Fitting an antibody Fv to a Pseudomonas DUF4440 protein

The site on this Pseudomonas DUF4440 domain-containing protein mixes hydrophobic side chains with acidic and basic ones, spread over helices, strands and loops. An antibody has to cover the greasy parts without burying a charge that has no partner. The structures here are computed, and each verdict comes from a prediction about the interface, with no affinity ever measured.

The target sequence is: MKISKACLEPVIHALEASLLERKTRLDRDMLTRLLAQDFVEFGAEGIAWNRSQTIDALLVQDFVQRQITDFQIRILSEKVVLATYRCTVDSPSGTRDSLRSSIWRRLGVDWQMAFHQGTTRAAEI

The starting Fv is: VH: QVQLVQSGAEVKKPGASVKVSCKAFGYTSNTYAIHWVRQAPGQGLEWVGWIIMYDGDTNYAQKFQGRVTMTRDTSISTAYMELSRLRSDDTAVYYCARKELGTPLIDIWGQGTMVTVSS VL: DIQMTQSPSSVSASVGDRVTIACRASESISYYLNWYQQRPGKAPQLLIYAASSLHSGVPSRFSGSGSGTDFTLTINSLQPEDFATYYCQQDKNDPLTFGGGTKLEIK

A model of the two together, with the target as the first chain:
């Protein structure tokens, strides 16, 4: 049985958006439930972060509101989804853009992010 | 608006099986789980298990492992729970309830199906 | 398994009263706690999710609080339709588990 992109995309979109919310980013238990045990993030600096390192960093960061646009998914299997989107941060000094990708895996009734990578966009591209 | 409608009451003898259906109306997405929860007369709520509609994946409470089977037919948006080797303490109202995947909400409940097991 | 202990098991109250119901988890469940109302002969109905968030259509006289292991449901200014049984339920881990219920009776 194939699940449609149209049905699953809103679910994955809401999960990505929840990781950008202040309440989630201040709560270790919420972050631990949303990130897979084997989670890896490739940072813009070329450094790899595991789940505990990412959570620890998020808990001490100043909150900055981010916006998701151009959100799309590709269903790789019934339990694995690739999400891609544009992430922007508006500040008094201007707008910063990045292109993001995430791998989400289903575990029971939950989805967990297994991988994340951001690529910063140059302003003149 | 979403609604869950369950099959009618069943009277069974010990050792028999019962199969309860739970049909969803007004929601055609298969991105939800159906939880099954039962309530013996005058008692509290007991979780039986869940089934994921789009792939049929299941998880059952240990107490029911080996006696319960949950299935679904996505073409008619219906989930089923079959409980075998019935005994008198399986007498209960059996509820189905929907949980949208990735949310904390179990927000839509069926009306319940009374299963009576008597000798 | 995460055990949920609910108190009191029953309470008698009058219309207009304030009622408080407690729920305790055997281990931390963060904010993964739901409250349900069950009227006689009816299915449970969701009142509160994520410990404190009011479900759509639920009157504001209902409120939830707590996190970790200790949670509270409060009903302000009790109405005749509020006489029912109330259950807490943890949604952190399978198996999902419920409190034993609190029956709210008219005095």
């Amino acid at each position: 049985m194939k699940i449609s992109k149209a049905c699953l995309e809103p679910v994955i979109h809401a999960l990505e958006a929840s990781l950008l919310e202040r309440k989630t980013r201040l709560d270790r238990d919420m972050l631990t439930r949303l990130l897979a045990q084997d989670f890896v993030e490739f940072g813009a600096e070329g450094i790899a972060w595991n789940r505990s390192q990412t959570i620890d960093a998020l808990l001490v960061q100043d909150f900055v509101q981010r916006q998701i646009t151009d959100f799309q998914i590709r269903i790789l299997s019934e339990k694995v989804v690739l999400a891609t989107y544009r992430c922007t941060v508006d500040s008094p000094s201007g707008t910063r853009d990045s292109l993001r990708s995430s791998i989400w895996r289903r575990l029971g009734v939950d989805w967990q992010m297994a991988f994340h990578q951001g690529t910063t966009r140059a302003a003149e591209i | 608006q979403v609604q869950l409608v369950q099959s009618g009451a069943e009277v069974k003898k010990p050792g028999a099986s019962v199969k309860v259906s739970c049909k969803a109306f007004g929601y055609t997405s298969n991105t939800y789980a159906i939880h099954w929860v039962r309530q013996a007369p005058g008692q509290g709520l007991e979780w039986v298990g869940w089934i994921i509609m789009y792939d049929g994946d299941t998880n059952y409470a240990q107490k029911f492992q080996g006696r319960v089977t949950m299935t679904r037919d996505t073409s008619i948006s219906t989930a089923y729970m079959e409980l075998s080797r019935l005994r008198s303490d399986d007498t209960a109202v059996y509820y189905c309830a929907r949980k949208e995947l990735g949310t904390p909400l179990i927000d839509i409940w069926g009306q319940g199906t009374m299963v009576t097991v008597s000798s | 398994d995460i055990q949920m202990t609910q108190s009191p098991s029953s309470v008698s109250a009058s219309v207009g009263d304030r009622v408080t119901i407690a729920c305790r988890a055997s281990e931390s469940i963060s904010y993964y706690l739901n409250w349900y109302q069950q009227r006689p002969g009816k299915a449970p109905q969701l009142l509160i999710y994520a410990a404190s968030s009011l479900h759509s259509g639920v009157p504001s006289r209902f409120s939830g609080s707590g996190s970790g292991t200790d949670f509270t449901l409060t009903i302000n200014s009790l109405q005749p339709e509020d006489f029912a049984t109330y259950y807490c339920q943890q949604d952190k881990n399978d198996p999902l588990t419920f409190g034993g219920g609190t029956k709210l009776e008219i005095k």

Numbering runs sequentially along each chain, without an antibody numbering scheme.

The first mutant has Y to D at light-chain position 32, where the tyrosine rests against target R33. It is predicted to bind far more weakly than the start, and the model cannot place it reliably. Aspartate could in principle pair with arginine, but the ring's broad surface seems to matter more.

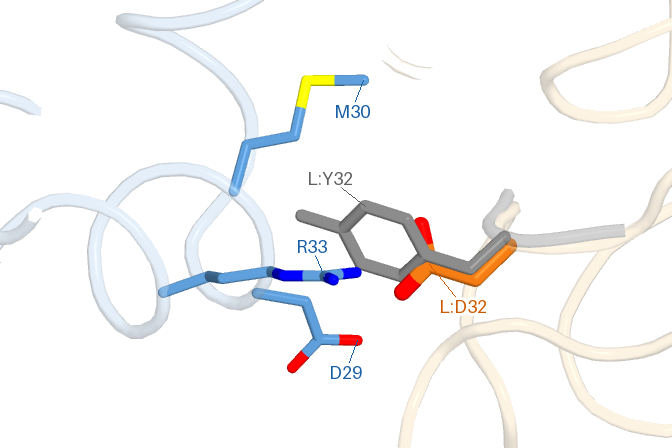
Y to D at light-chain position 32, overlaid on the earlier pose near target D29, M30 and R33, with the old side chain gray, the new one orange and target residues blue. Throughout, dashed lines are the polar contacts of just the one model drawn; the discussion ignores those that don't recur across predictions.

Next comes D to E at heavy-chain position 57, whose aspartate forms salt bridges with target K79 and R106. Predicted binding is about the same, so the starting design stays. Glutamate reaches the same partners, suggesting that these flexible basic side chains can accommodate an extra methylene.

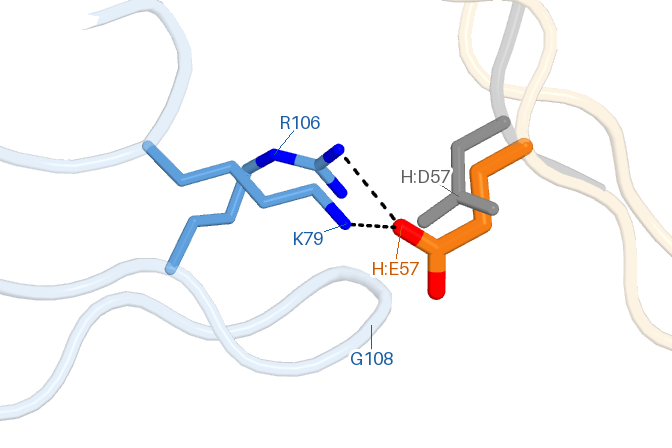
D to E at heavy-chain position 57, with target K79, R106 and G108.

With Y to V at heavy-chain position 54, the outgoing tyrosine touches target I3 and E78 and hydrogen bonds to R106 and the E78 backbone. This mutant is predicted to bind more tightly and becomes the best design so far. Valine lies against target M1 and I3. Elsewhere, heavy-chain I52 meets target G108, heavy-chain T103 meets V11 and light-chain Y32 meets M30, while heavy-chain T31 leaves target C7. A smaller residue may let the Fv settle enough to repay the lost hydrogen bonds.

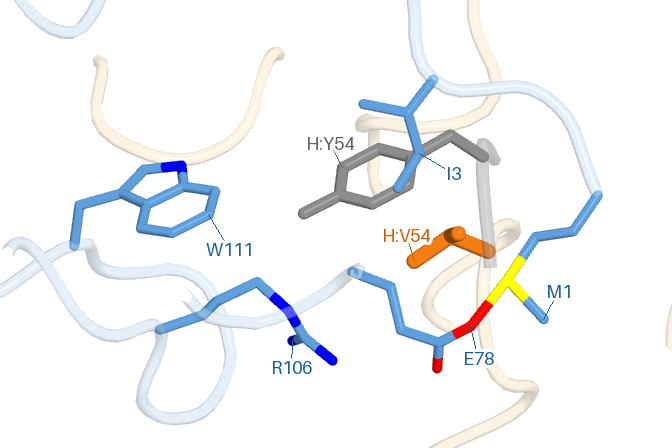
Y to V at heavy-chain position 54, with target M1, I3, E78 and R106.

On that background, V to I at heavy-chain position 54 comes with light-chain Y to N at position 32 and D to L at position 94. The valine touches target M1 and I3, the tyrosine touches M30 and R33, and the aspartate has no consistent partner. The combination is predicted to bind much more weakly, with no dependable docking. Losing the ring is a plausible cause, given the first mutant, but the replacements cannot be separated.

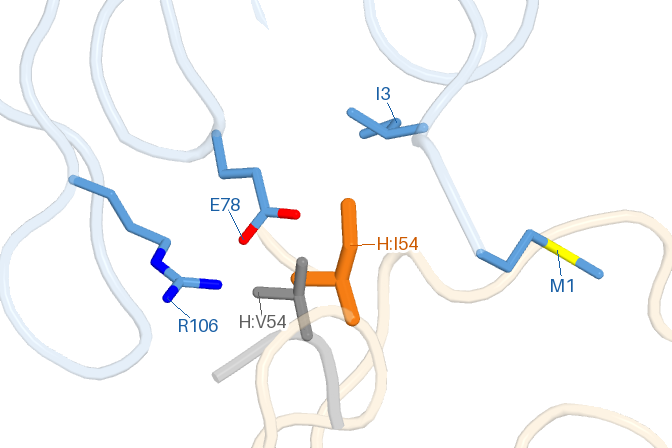
V to I at heavy-chain position 54, with target M1, I3, E78 and R106.

Another mutant combines heavy-chain M to P at position 53 and K to E at position 99 with light-chain N to G at position 93. The lysine sits near the like charge of target R33, and the others make no lasting contact. Much weaker binding is predicted, and no clear complex emerges. Proline and glycine might disturb their loops, or the charge reversal might be unfavorable.

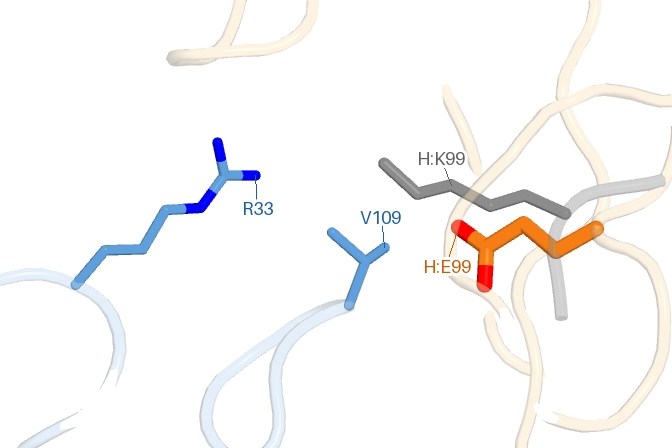
K to E at heavy-chain position 99, overlaid on the earlier pose near target R33 and V109.

T to V at heavy-chain position 31 swaps a hydroxyl for a methyl on a residue touching target I3. The mutant is predicted to bind far more weakly and has no reliable placement. The contacts do not explain so large an effect, though the hydroxyl might support the loop's shape.

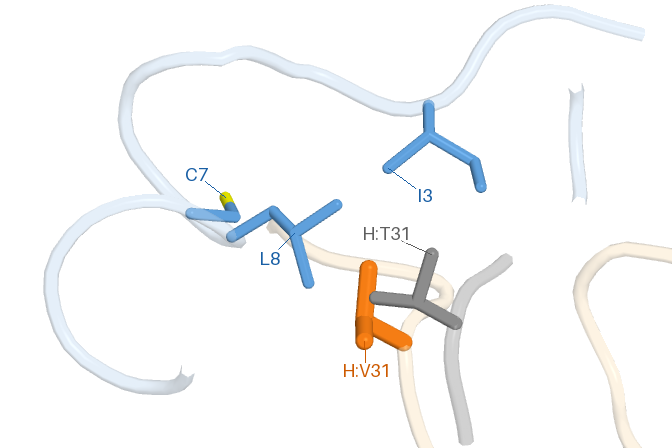
T to V at heavy-chain position 31, with target I3, C7 and L8.

Heavy-chain M to R at position 53 and D to E at position 57 are then combined with light-chain N to S at position 93. Of the old residues, only the aspartate engages the target, at K79 and R106. This mutant is predicted to bind more tightly, and all three replacements carry forward. The arginine lies against target M1, the glutamate keeps only the R106 bridge, and the serine has no regular partner. Heavy-chain N30 also gains a hydrogen bond to the target K2 backbone. A better hold on the target's N-terminus may be responsible, but no single replacement can take the credit.

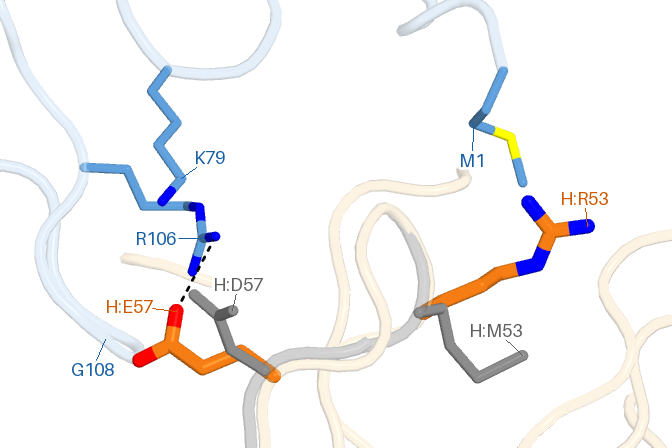
Heavy-chain D to E at position 57 and M to R at position 53, with target M1, K79 and R106.

D to L at light-chain position 91 alters a residue whose backbone hydrogen bonds to target R33. Predicted binding weakens sharply. That bond survives, but heavy-chain V54 and T74 lose target M1, and heavy-chain K99 no longer sits near R33. The acid may help balance the positive charge gathered here, which leucine cannot do.

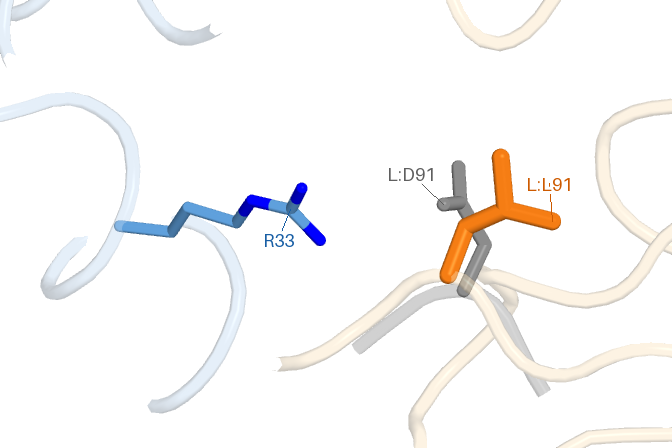
D to L at light-chain position 91, with target R33.

In N to L at heavy-chain position 30, the old asparagine touches target M1 and bonds to the K2 backbone. The mutant is predicted to bind more weakly. Leucine touches both residues but cannot make the hydrogen bond, and its hydrophobic contact apparently falls short of compensating.

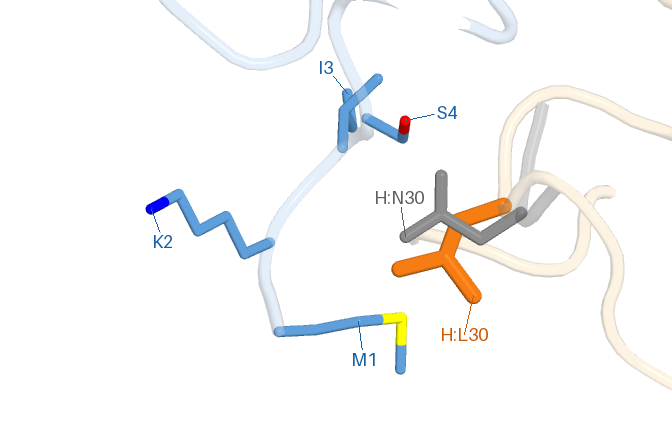
N to L at heavy-chain position 30, with target M1, K2, I3 and S4.

K to R at heavy-chain position 99 revisits the lysine near target R33. Tighter binding is predicted, making this the best design so far. Arginine remains near that like charge but also rests on target V109, and light-chain D91 gains a salt bridge with R33. The larger guanidinium group probably adds packing and helps arrange the neighboring charges.

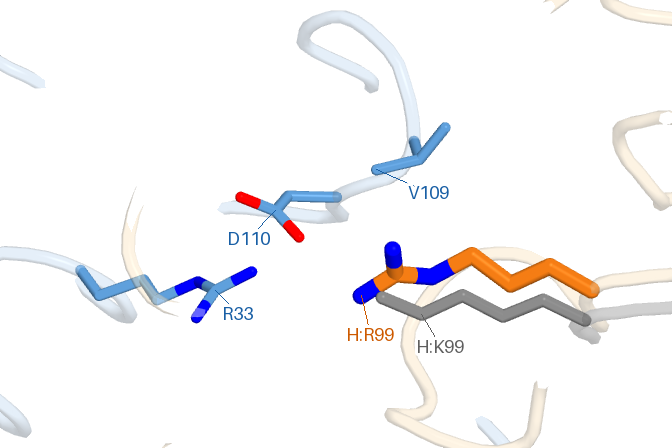
K to R at heavy-chain position 99, with target R33, V109 and D110.

Y to D at light-chain position 32 returns on this new background, where the tyrosine covers target M30 and R33. Again the mutant is predicted to bind far more weakly, without a trustworthy complex. A short acid seems a poor substitute for a ring lying across methionine and arginine.

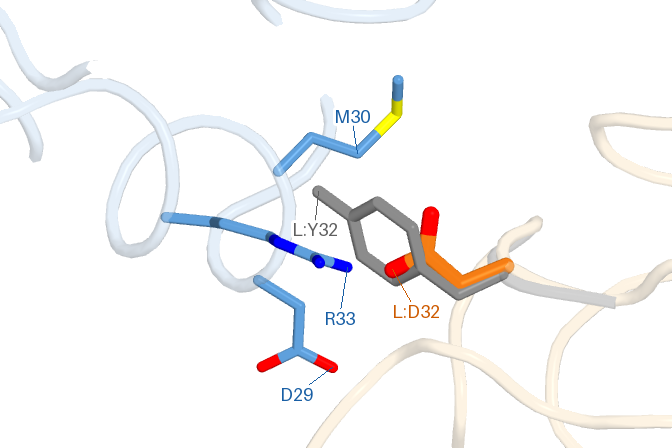
Y to D at light-chain position 32, overlaid on the earlier pose near target D29, M30 and R33.

L to W at heavy-chain position 101 enlarges a residue that touches target V109. The result is predicted to bind much more weakly. Tryptophan reaches target I3, L8, R106 and W111, while heavy-chain T31 regains target C7 and heavy-chain E57 bridges to K79. However, heavy-chain G102 loses its backbone hydrogen bond with target V109, and its neighbors R99 and T103 come away from target V109 and V11, respectively. The bulky ring likely displaces CDR-H3, costing more than the added contacts return.

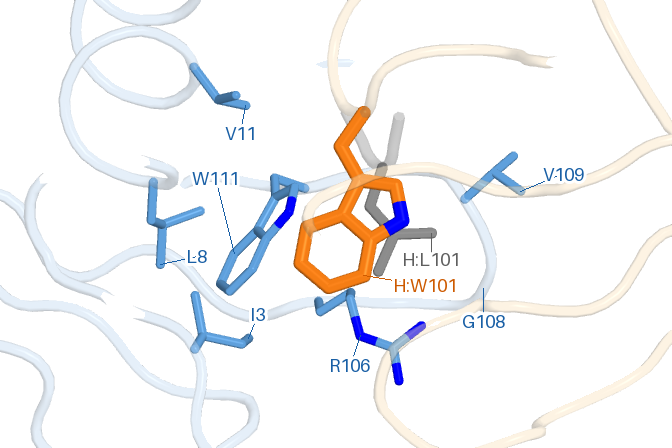
L to W at heavy-chain position 101, with target I3, L8, R106, V109 and W111.

With I to K at heavy-chain position 52, the residue being replaced nestles against target R106 and V109. Predicted binding is far weaker, and the docking is uncertain. Lysine would put a positive charge beside an arginine and a hydrophobic valine, probably suiting neither.

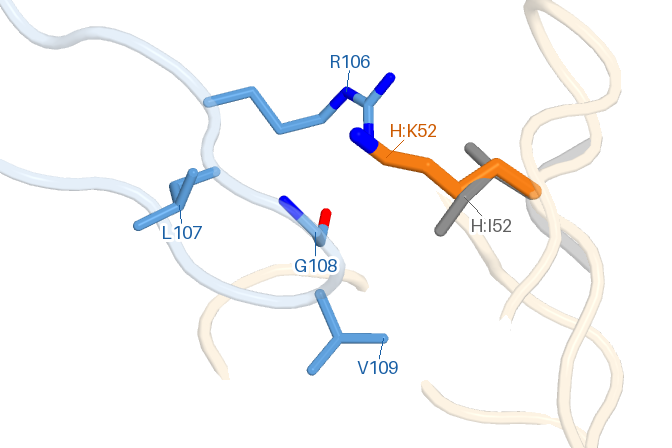
I to K at heavy-chain position 52, overlaid on the earlier pose near target R106, G108 and V109.

G to R at heavy-chain position 102 changes the glycine that bonds, backbone to backbone, with target V109. This mutant is predicted to bind much more weakly and finds no convincing placement. Such a close approach may leave no room for a long side chain, or may need a conformation that favors glycine.

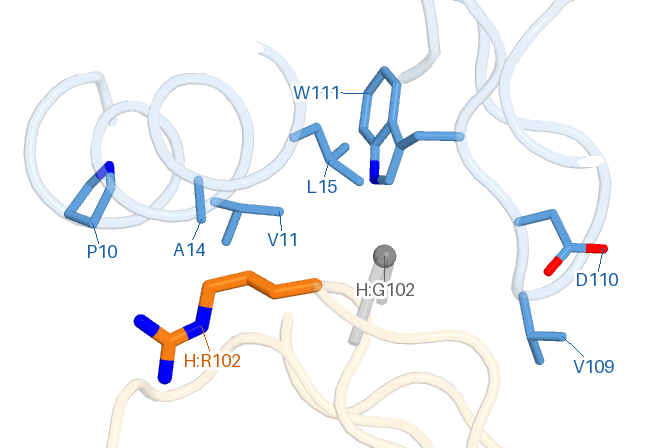
G to R at heavy-chain position 102, with target V11, L15, V109 and W111.

The next mutant carries heavy-chain S to T at position 29 and E to R at position 57, plus light-chain S to A at position 30. In that order, the old residues touch target C7, form a salt bridge with R106 and hydrogen bond to D27. It is predicted to bind far more weakly, with no well-defined complex. Repulsion from target R106 is a likely contributor, although either serine replacement could also matter.

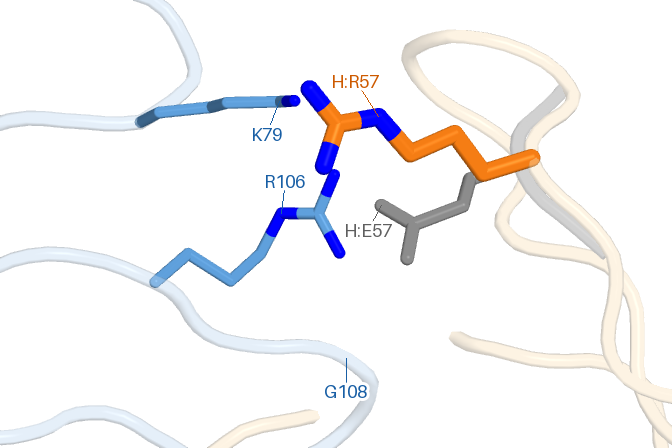
E to R at heavy-chain position 57, overlaid on the earlier pose near target K79, R106 and G108.

Y to M at heavy-chain position 27 replaces a residue with no persistent target contact. Predicted binding is essentially unchanged, and the tyrosine stays. Methionine does not engage the target either, which probably explains the indifference.

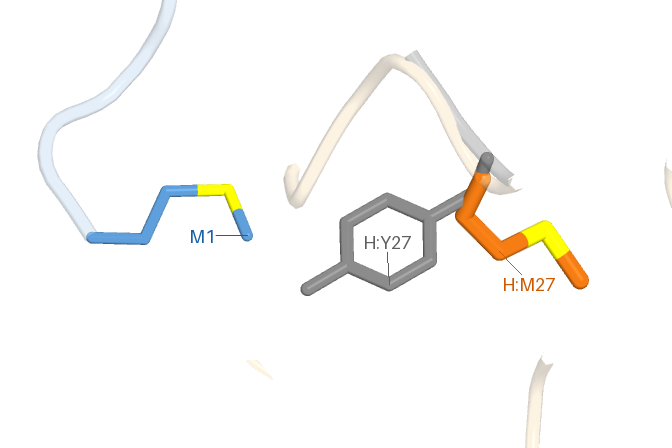
Y to M at heavy-chain position 27, with target M1.

The best design overall carries heavy-chain R53, V54, E57 and R99 with light-chain S93, and it is predicted to bind far more tightly than the start.

Its sequence is: VH: QVQLVQSGAEVKKPGASVKVSCKAFGYTSNTYAIHWVRQAPGQGLEWVGWIIRVDGETNYAQKFQGRVTMTRDTSISTAYMELSRLRSDDTAVYYCARRELGTPLIDIWGQGTMVTVSS VL: DIQMTQSPSSVSASVGDRVTIACRASESISYYLNWYQQRPGKAPQLLIYAASSLHSGVPSRFSGSGSGTDFTLTINSLQPEDFATYYCQQDKSDPLTFGGGTKLEIK

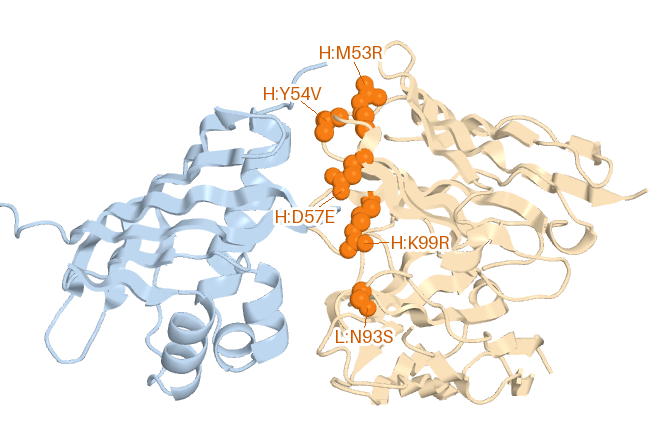
The final complex, with the target pale blue, the Fv pale orange and side chains that differ from the start as orange spheres.

The predictions favor a binder that surrounds target V109 with heavy-chain W50, I52, R99 and L101 while G102 bonds to its backbone. Near the target's N-terminus, they prefer heavy-chain valine over tyrosine at 54, threonine at 31 and a hydrogen-bonding asparagine at 30. Target R106 is met by acids at heavy-chain 55 and 57, with either acid serving at 57. On the light chain, an aromatic ring at 32 covers target M30 and R33, and an acid at 91 pairs with that arginine.

The predictions argue against positive charge facing target R106, extra bulk at heavy-chain 101 or 102, a small polar residue at light-chain 32, and hydrophobic substitutes at heavy-chain 30 and 31 or light-chain 91. Added contact appears worthwhile only if it leaves CDR-H3 seated against target V109.